# Recognizing a strand and its flanking helices in a TPM domain

An exposed β-strand offers backbone hydrogen bonds to any partner that can line up with it, but water offers them too. To gain from the exchange, a binder must also cover nearby nonpolar surface and accommodate the charges around it. Here a 65-residue minibinder meets that problem on a TPM domain-containing protein from Actinomycetes.

Target sequence: MPTTALSAAERAALDVTIRTAEQRCRAEISVFVGAASGDPRDFATSLHNTLVLPARSILIMVDPDRRVVEIVTGGHTRQLLTDDESAQAVAAMTERFAAGDLSGGLTRGIELLGDLAKD

Starting binder: DDLDVIEVEDKDGKKHELIHSSYSPVTKEEREKSYKKILEFFKKNIDPKFIRPKGRLAEILKELQ

Predicted starting complex, target first:
């Protein structure tokens, strides 16, 4: 199973991935990796509400221990990304997470979000 | 440049990490308001032992202490 934290090298690679995806779409992509307390959807939704521009943000919440992935959109980003498109990103990430590849899963998911949510 | 990163270690030593993308222009006051909400979220939902901000967030979190 993947660890609950990204290495420094993995975080640096993820930074590049996020910035590249954000150039292709009008969304800010944030990522949480850690243990969600309580209901994972409620946890992710509450965290999304703390972001500086929630309406323009997509949050990817990953709990590797519980094997849960949630994607939360805001009022603007919901217009860019359908529920089916979010499910595609979750499926792509989950496939890699099941193989023990946390950073690879995040990379694929974020790339897909950039493609699917593009303006 | 680095994304705004908040690394939290809970009282059990488990790491939690938020990589916060905030490239859109906002005022300092808006950023401070969000970071206070994030801090309260972590206190309520994670019970952190340590909070380790990186990037642009580090200065704002110092002011909360």
């Amino acid at each position: 199973m993947p660890t609950t934290a990204l290495s420094a090298a993995e975080r640096a690679a993820l930074d590049v991935t996020i910035r590249t995806a954000e150039q292709r779409c009008r969304a800010e992509i944030s990522v949480f990796v850690g243990a969600a307390s309580g209901d994972p959807r409620d946890f992710a939704t509450s965290l999304h509400n703390t972001l500086v521009l929630p309406a323009r943000s997509i949050l990817i919440m990953v709990d590797p221990d519980r094997r849960v992935v949630e994607i939360v959109t805001g009022g603007h980003t919901r217009q860019l990304l359908t529920d089916d498109e979010s499910a595609q990103a979750v499926a792509a990430m989950t496939e890699r997470f099941a193989a023990g590849d946390l950073s690879g899963g995040l990379t694929r998911g974020i790339e897909l979000l950039g493609d699917l949510a593009k303006d | 440049d680095d994304l705004d990163v908040i690394e939290v270690e809970d009282k059990d030593g488990k790491k939690h990490e938020l990589i916060h993308s905030s490239y859109s222009p906002v005022t300092k006051e808006e950023r401070e308001k969000s970071y206070k909400k994030i801090l309260e979220f972590f206190k309520k939902n994670i019970d952190p032992k340590f909070i380790r901000p990186k990037g642009r967030l580090a200065e704002i979190l110092k002011e909360l202490q």

The binder's second strand pairs with target V31 and V33. The following loop passes target E22 and E28, and the binder's first helix lies against the target helix bearing F43, L47 and T50. All structures here are predictions, and every binding outcome is inferred from them without measurement. Each variant is built on the running best, initially the starting design, and compared with it; mutations always refer to the binder.

## Variant 1

E17D+L18I+I19K is predicted to diminish binding greatly. The original strand residues form a salt bridge to target R11, cover F32 and L47, and pair with the target backbone. The variant cannot be placed reliably, so its contacts are unknown. Shortening the acid, changing the branching and adding a charge could each disturb this strand.

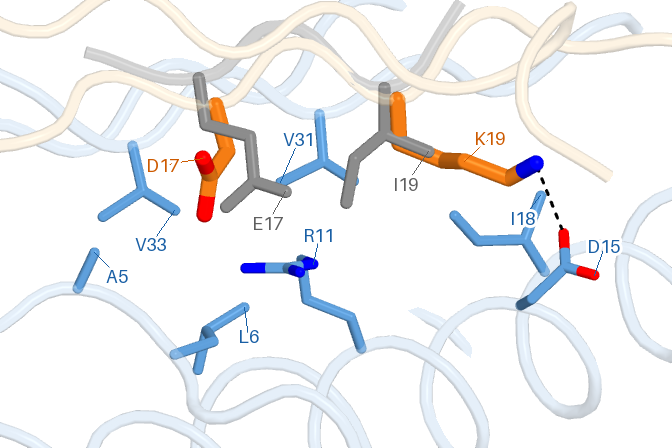
I19K and E17D near target R11, V31 and V33, with old side chains gray, new ones orange and target residues blue. Here and below, any dashes link polar atoms that lie close in one sampled model; some don't hold up in repeat predictions, and the text doesn't count them.

## Variant 2

V8I+H20V+E32K leaves computed binding about the same. Binder H20, in the second strand, touches target L51 and V52 and hydrogen-bonds to the V52 backbone, whereas valine only grazes target S30. Binder positions 8 and 32 make no lasting contact. The histidine's interactions appear dispensable, but the variant is not kept.

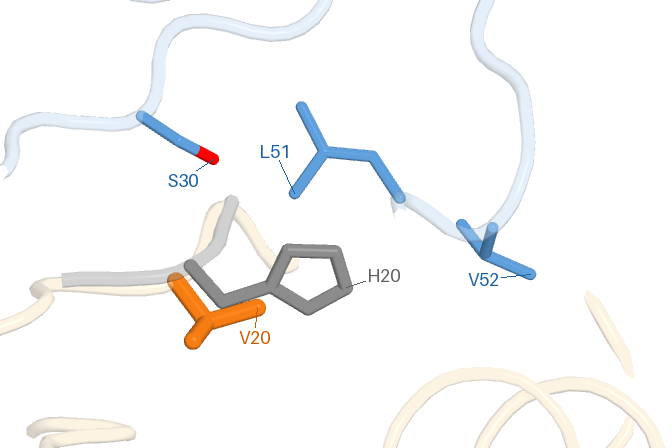
H20V beside target S30, L51 and V52.

## Variant 3

With E17R+H20I+F41Y, the modelled interface deteriorates sharply. Binder R17 retains backbone pairing with target V33 but loses the salt bridge to R11, a plausible cost of reversing the charge. Binder I20 gives up the histidine's contacts, while Y41 keeps the phenylalanine's and adds a hydrogen bond to the target F43 backbone. No mutation is isolated as the cause.

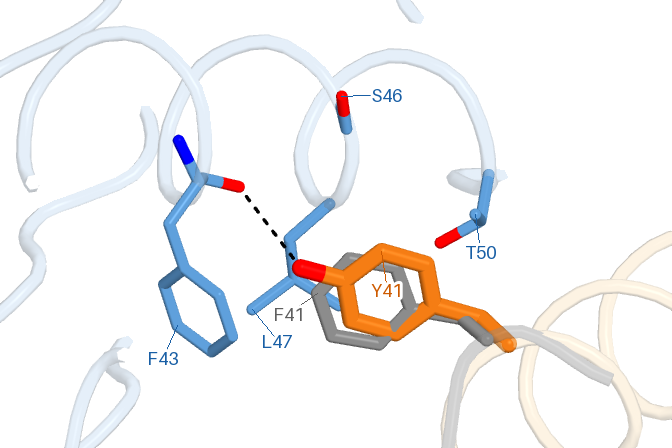
F41Y against target F43, S46, L47 and T50.

## Variant 4

Computed binding goes far down with S21R+S22H+F42V, and no dependable arrangement of the complex emerges. In the running best, binder loop residue S21 hydrogen-bonds to target E22 and S30, while binder S22 and F42 make only glancing contact. Arginine might seem suited to the nearby acids, but the loop may lack room for it.

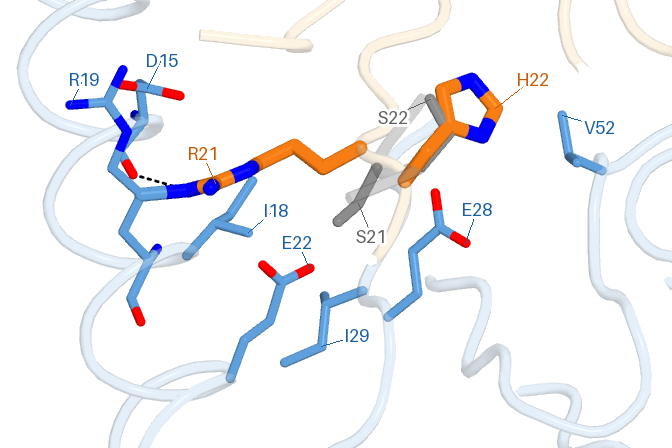
S21R and S22H near target R19, E22 and E28.

## Variant 5

K15L+L18S+S22H is predicted to diminish binding. Binder L15 gains contact with target A5, and binder position 22 stays peripheral. Serine at 18, however, cannot cover target F32 and L47 as leucine does, and losing that nonpolar contact probably outweighs the gain.

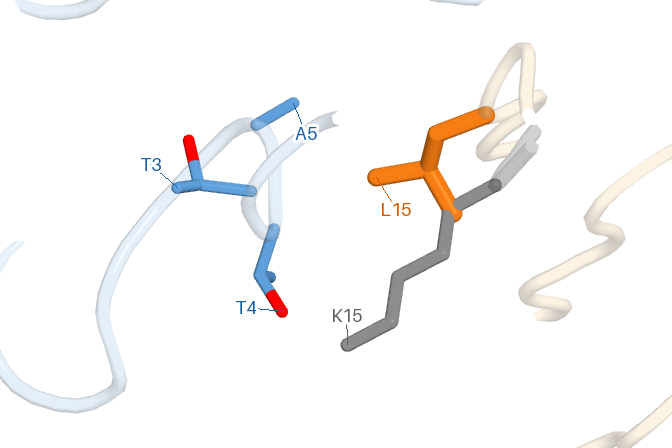
K15L beside target T3, T4 and A5.

## Variant 6

The modelled interface deteriorates severely with H16W+L39R+F41Y. Binder H16 originally fits against target F32, G34 and A35, hydrogen-bonding to the A35 backbone; binder F41 covers the target helix, and L39 has no stable contact. Tryptophan may be too large for the histidine's site, but the variant's placement is too uncertain to tell.

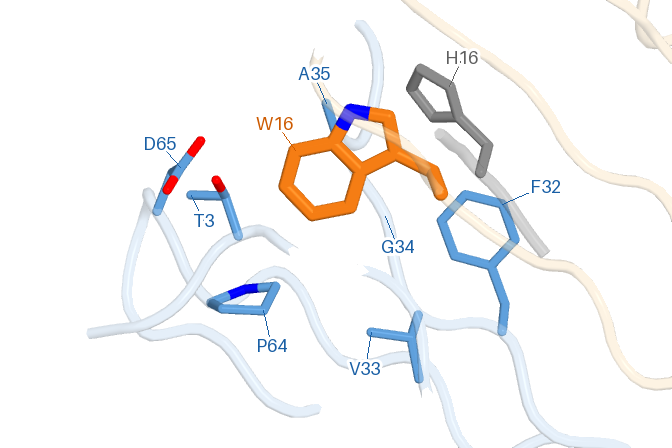
H16W near target F32, G34 and A35.

## Variant 7

L3V+E17R+F41Y sends computed binding steeply down, leaving no trustworthy bound structure. Binder L3 ordinarily rests on target D15 and I18, and binder E17 pairs with target R11. Charge reversal is again a suspect, although E17R comes with F41Y here as in variant 3, so their effects remain entangled.

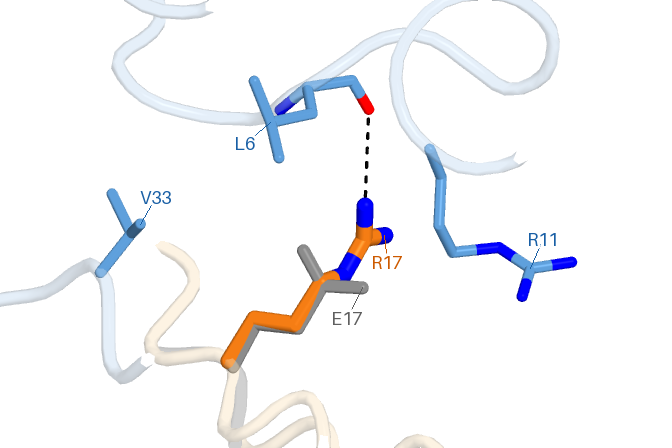
E17R near target L6, R11 and V33.

## Variant 8

K15V+H20V+V26H is predicted to boost binding and becomes the running best. Binder V15 settles against target T3 and T4, where lysine made little contact; its β-branched shape also suits a strand. In the binder loop, H26 preserves contact with target V52 and L53 and adds a hydrogen bond to E28. Either gain could matter, whereas binder V20 merely brushes target S30.

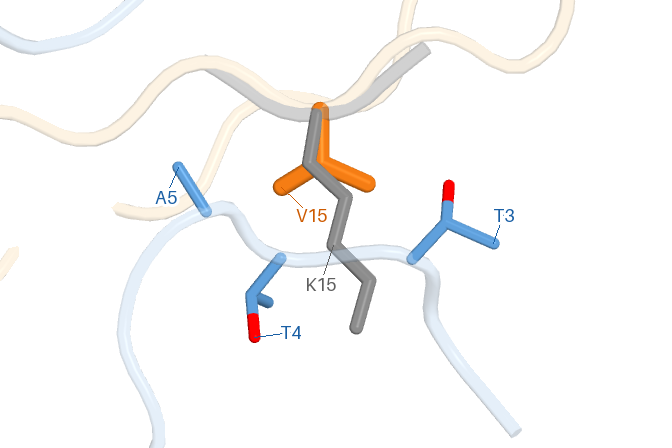
K15V alongside target T3, T4 and A5.

## Variant 9

With G13H+V15Q+S21W, computed binding goes down sharply. Tryptophan forfeits the serine's hydrogen bonds to target E22 and S30, glutamine retains target T3 but loses T4, and histidine finds no steady partner. As in variant 4, a bulky residue seems poorly suited to binder position 21.

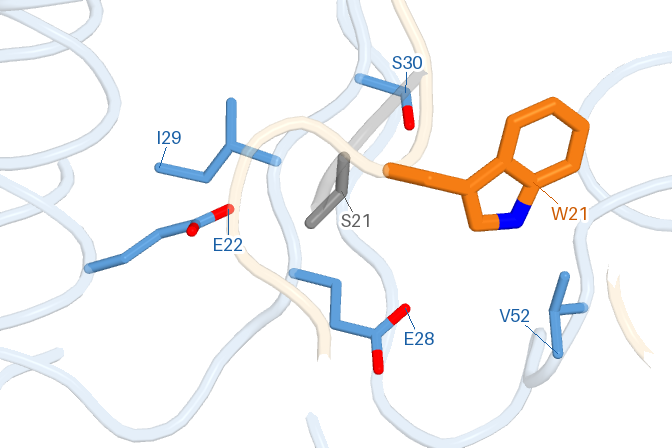
S21W near target E22, E28 and S30.

## Variant 10

The modelled interface improves with V8I+I38M+R52K, and all three mutations are carried forward. On the binder's first helix, I38 scarcely reaches target T50, while the longer, flexible methionine lies against both T50 and L51. This is the likeliest explanation, since binder positions 8 and 52 make no regular target contact, though they could act through the fold.

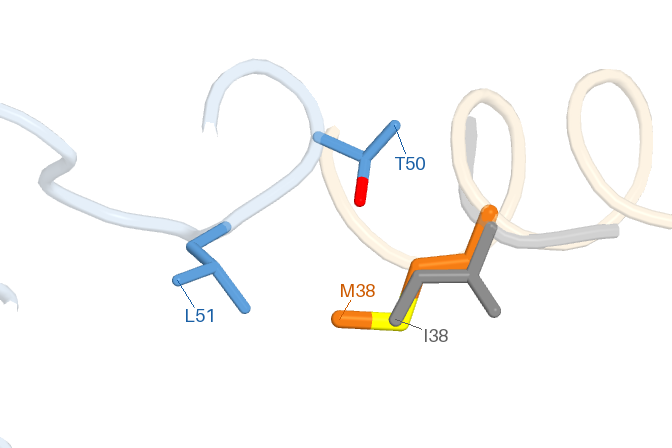
I38M beside target T50 and L51.

## Variant 11

V15S+K37Q+F41D is predicted to diminish binding severely, and the binder's position becomes uncertain. In the running best, V15 lies along target P2, T3 and T4, while binder K37 and F41 rest on the target helix. Replacing an aromatic ring with a carboxylate there probably sacrifices nonpolar contact and adds a charge that is costly to desolvate.

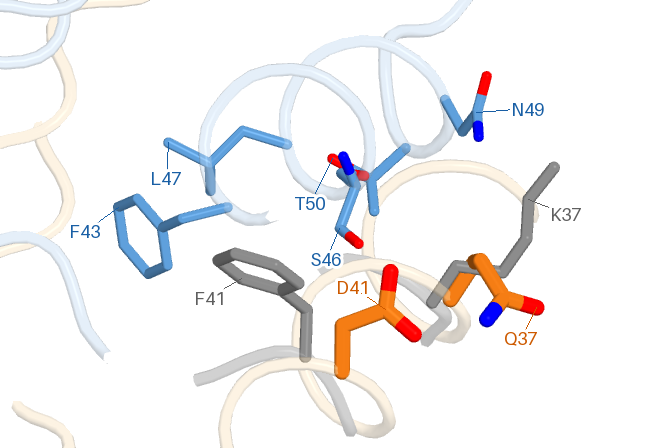
F41D and K37Q near target F43, S46, L47 and T50.

## Variant 12

S24E+Y35F+I60F makes the modelled interface deteriorate markedly. Binder S24 hydrogen-bonds to target E28; glutamate instead puts a like charge beside it, while forming a salt bridge with target R56. Repulsion may contribute, but indirect effects are also possible: neither new phenylalanine contacts the target, yet binder I46 loses its hold on target F32 and F43.

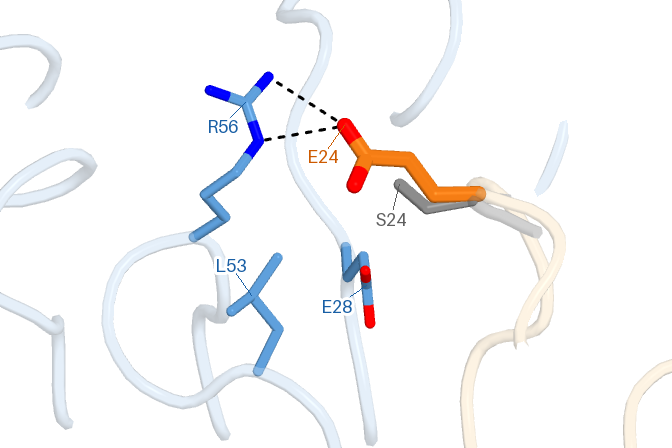
S24E near target E28, L53 and R56.

## Variant 13

Computed binding is essentially unchanged by S22N+S24E+D47K, and the running best stays. Binder E24 again pairs with target R56, now with a backbone hydrogen bond to E28. Binder positions 22 and 47 make little or no contact. S24E can therefore be tolerated, which shifts suspicion in variant 12 toward Y35F, I60F or the combination.

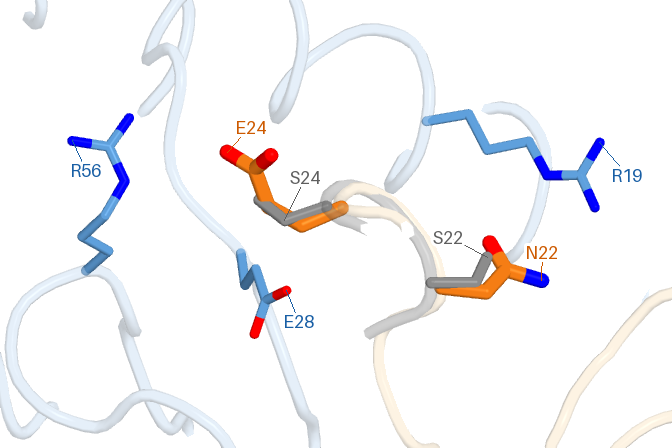
S24E and S22N near target R19, E28 and R56.

## Variant 14

For E9L+F41W+N45S, computed binding goes far down. Binder L9 still touches target P2, and binder W41 keeps the helix contacts while adding a hydrogen bond to target S46. Binder S45, however, loses the asparagine's contacts with target S37 and F43. That loss, or displacement by the larger ring, may explain the result.

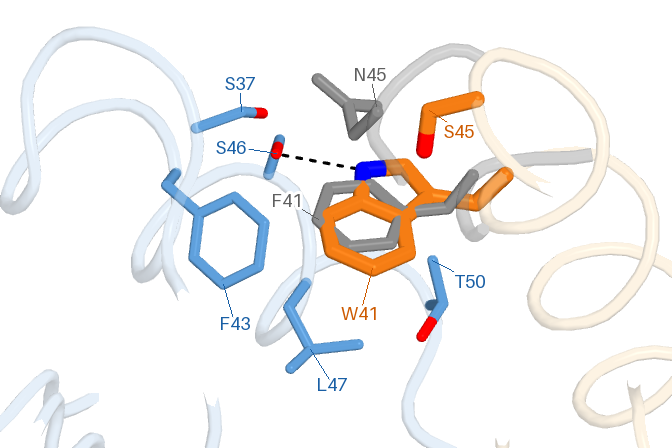
F41W and N45S near target S37, F43 and S46.

## Variant 15

S21V+F41H+I46L is predicted to diminish binding greatly. Valine trades the serine's hydrogen bonds for contact with target I18, histidine no longer reaches target T50, and leucine loses the isoleucine's contacts with target F32 and F43. The damage may be shared among these sites.

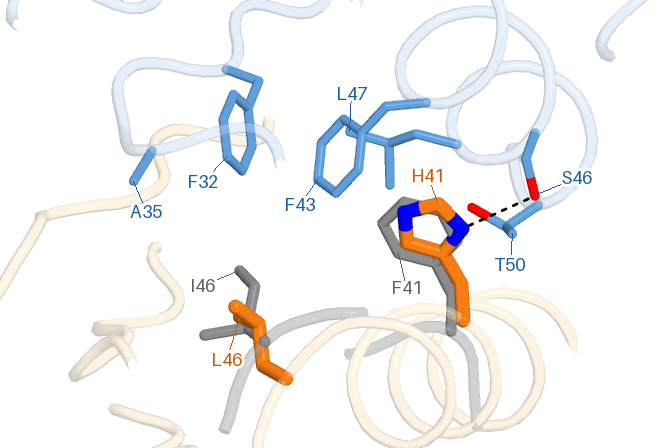
F41H and I46L near target F32, F43, L47 and T50.

## Variant 16

The modelled interface deteriorates substantially with Y23F+S34N+F41V. Binder F23 loses the tyrosine's contacts with target R26 and A27. On the binder helix, N34 lacks the serine's hydrogen bonds to the target backbone at T50 and V52, and the small V41 no longer covers target F43 or T50. Both polar and nonpolar fit appear to suffer.

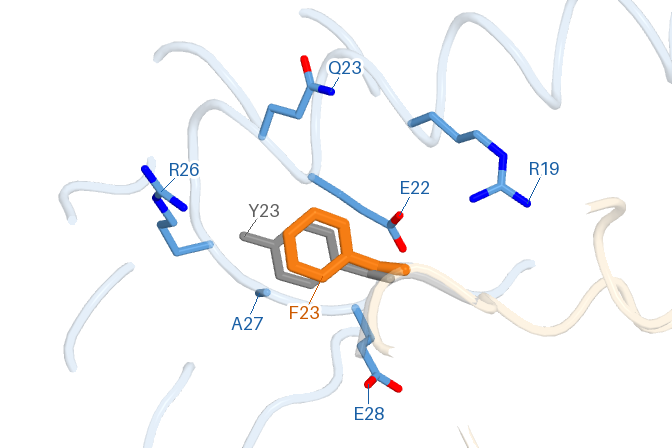
Y23F near target E22, Q23, R26, A27 and E28.

## Variant 17

V15K+S22N+Y35F brings computed binding down. Lysine touches target A5 and makes a backbone hydrogen bond to T4, but abandons the valine's fit along P2 and T3. Binder N22 gains a hydrogen bond to target R19, apparently too little to compensate. Binder F35 makes no contact, though an indirect cost remains possible.

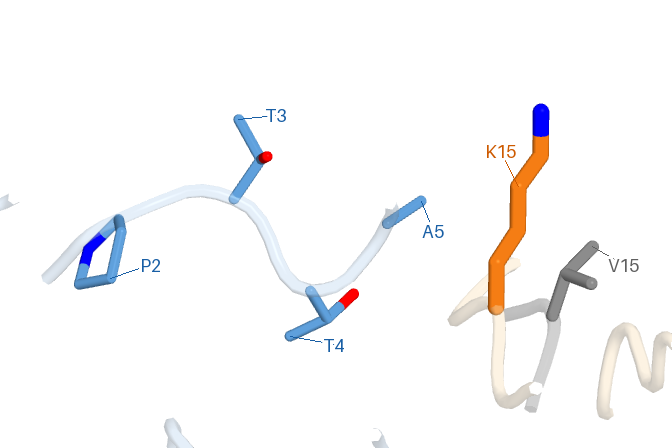
V15K beside target P2, T3, T4 and A5.

## Variant 18

With L3V+L18R+K37V, the modelled interface deteriorates sharply. Binder R18 retains target F32 but loses L47, probably because a charged group suits this nonpolar patch poorly. Binder V3 keeps target D15 but loses R11, while binder V37 still touches target T50.

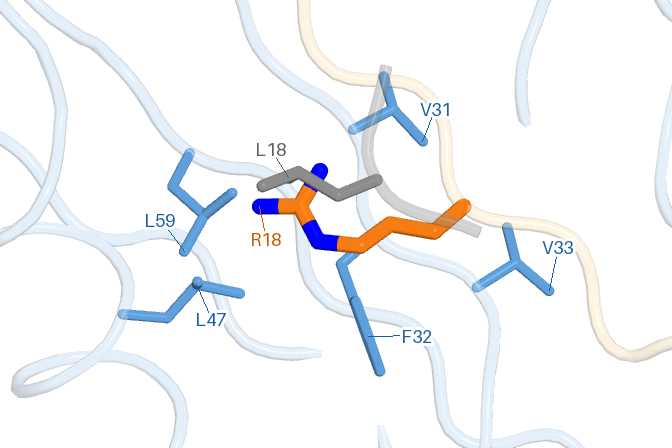
L18R near target F32, L47 and L59.

## Variant 19

K14I+V15K+K37E is predicted to diminish binding greatly. Isoleucine removes the salt bridge to target D65, and the new lysine again exchanges contacts along target P2, T3 and T4 for A5. Binder E37 remains against target T50. The larger decline than in variant 17 may reflect the lost salt bridge, although the charge reversal at 37 could contribute.

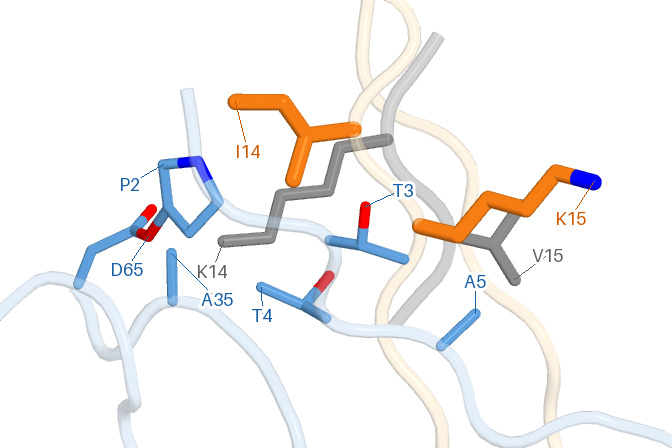
V15K and K14I near target P2, T3, T4, A5 and D65.

## The resulting design and what the site favors

The overall best is variant 10, which carries V8I+K15V+H20V+V26H+I38M+R52K. Its predicted binding is far better than the starting design's, and its interface is modelled with confidence.

Final binder: DDLDVIEIEDKDGKVHELIVSSYSPHTKEEREKSYKKMLEFFKKNIDPKFIKPKGRLAEILKELQ

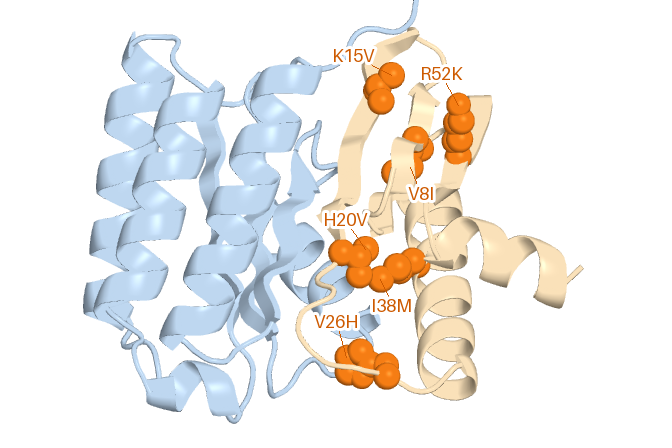
The final complex, with the target pale blue, the binder pale orange and side chains that differ from the start as orange spheres.

Because mutations come in groups, preferences at single positions are inferences. The predictions favor a binder strand that pairs with target V31 and V33 and extends to T3. Along it, they favor valine at 15 against the target's N-terminal segment, histidine at 16, and leucine at 18 over target F32 and L47. Binder K14 and E17 supply complementary charges to target D65 and R11.

In the binder loop, the favored residues are a small hydrogen-bonding serine at 21, tyrosine at 23, and histidine at 26 toward target E28. Along and just beyond the binder helix, S34 and N45 provide hydrogen bonds, while M38, F41 and I46 cover the surface formed by target F32, F43, L47, T50 and L51. Binder positions 20 and 24 appear more tolerant.

The predictions disfavor bulk at binder position 21, polar or charged residues at 18, and loss of either salt bridge. Every variant replacing F41 fares much worse, even with another aromatic ring, and an added hydrogen bond is no assurance of better computed binding when the surrounding fit is lost.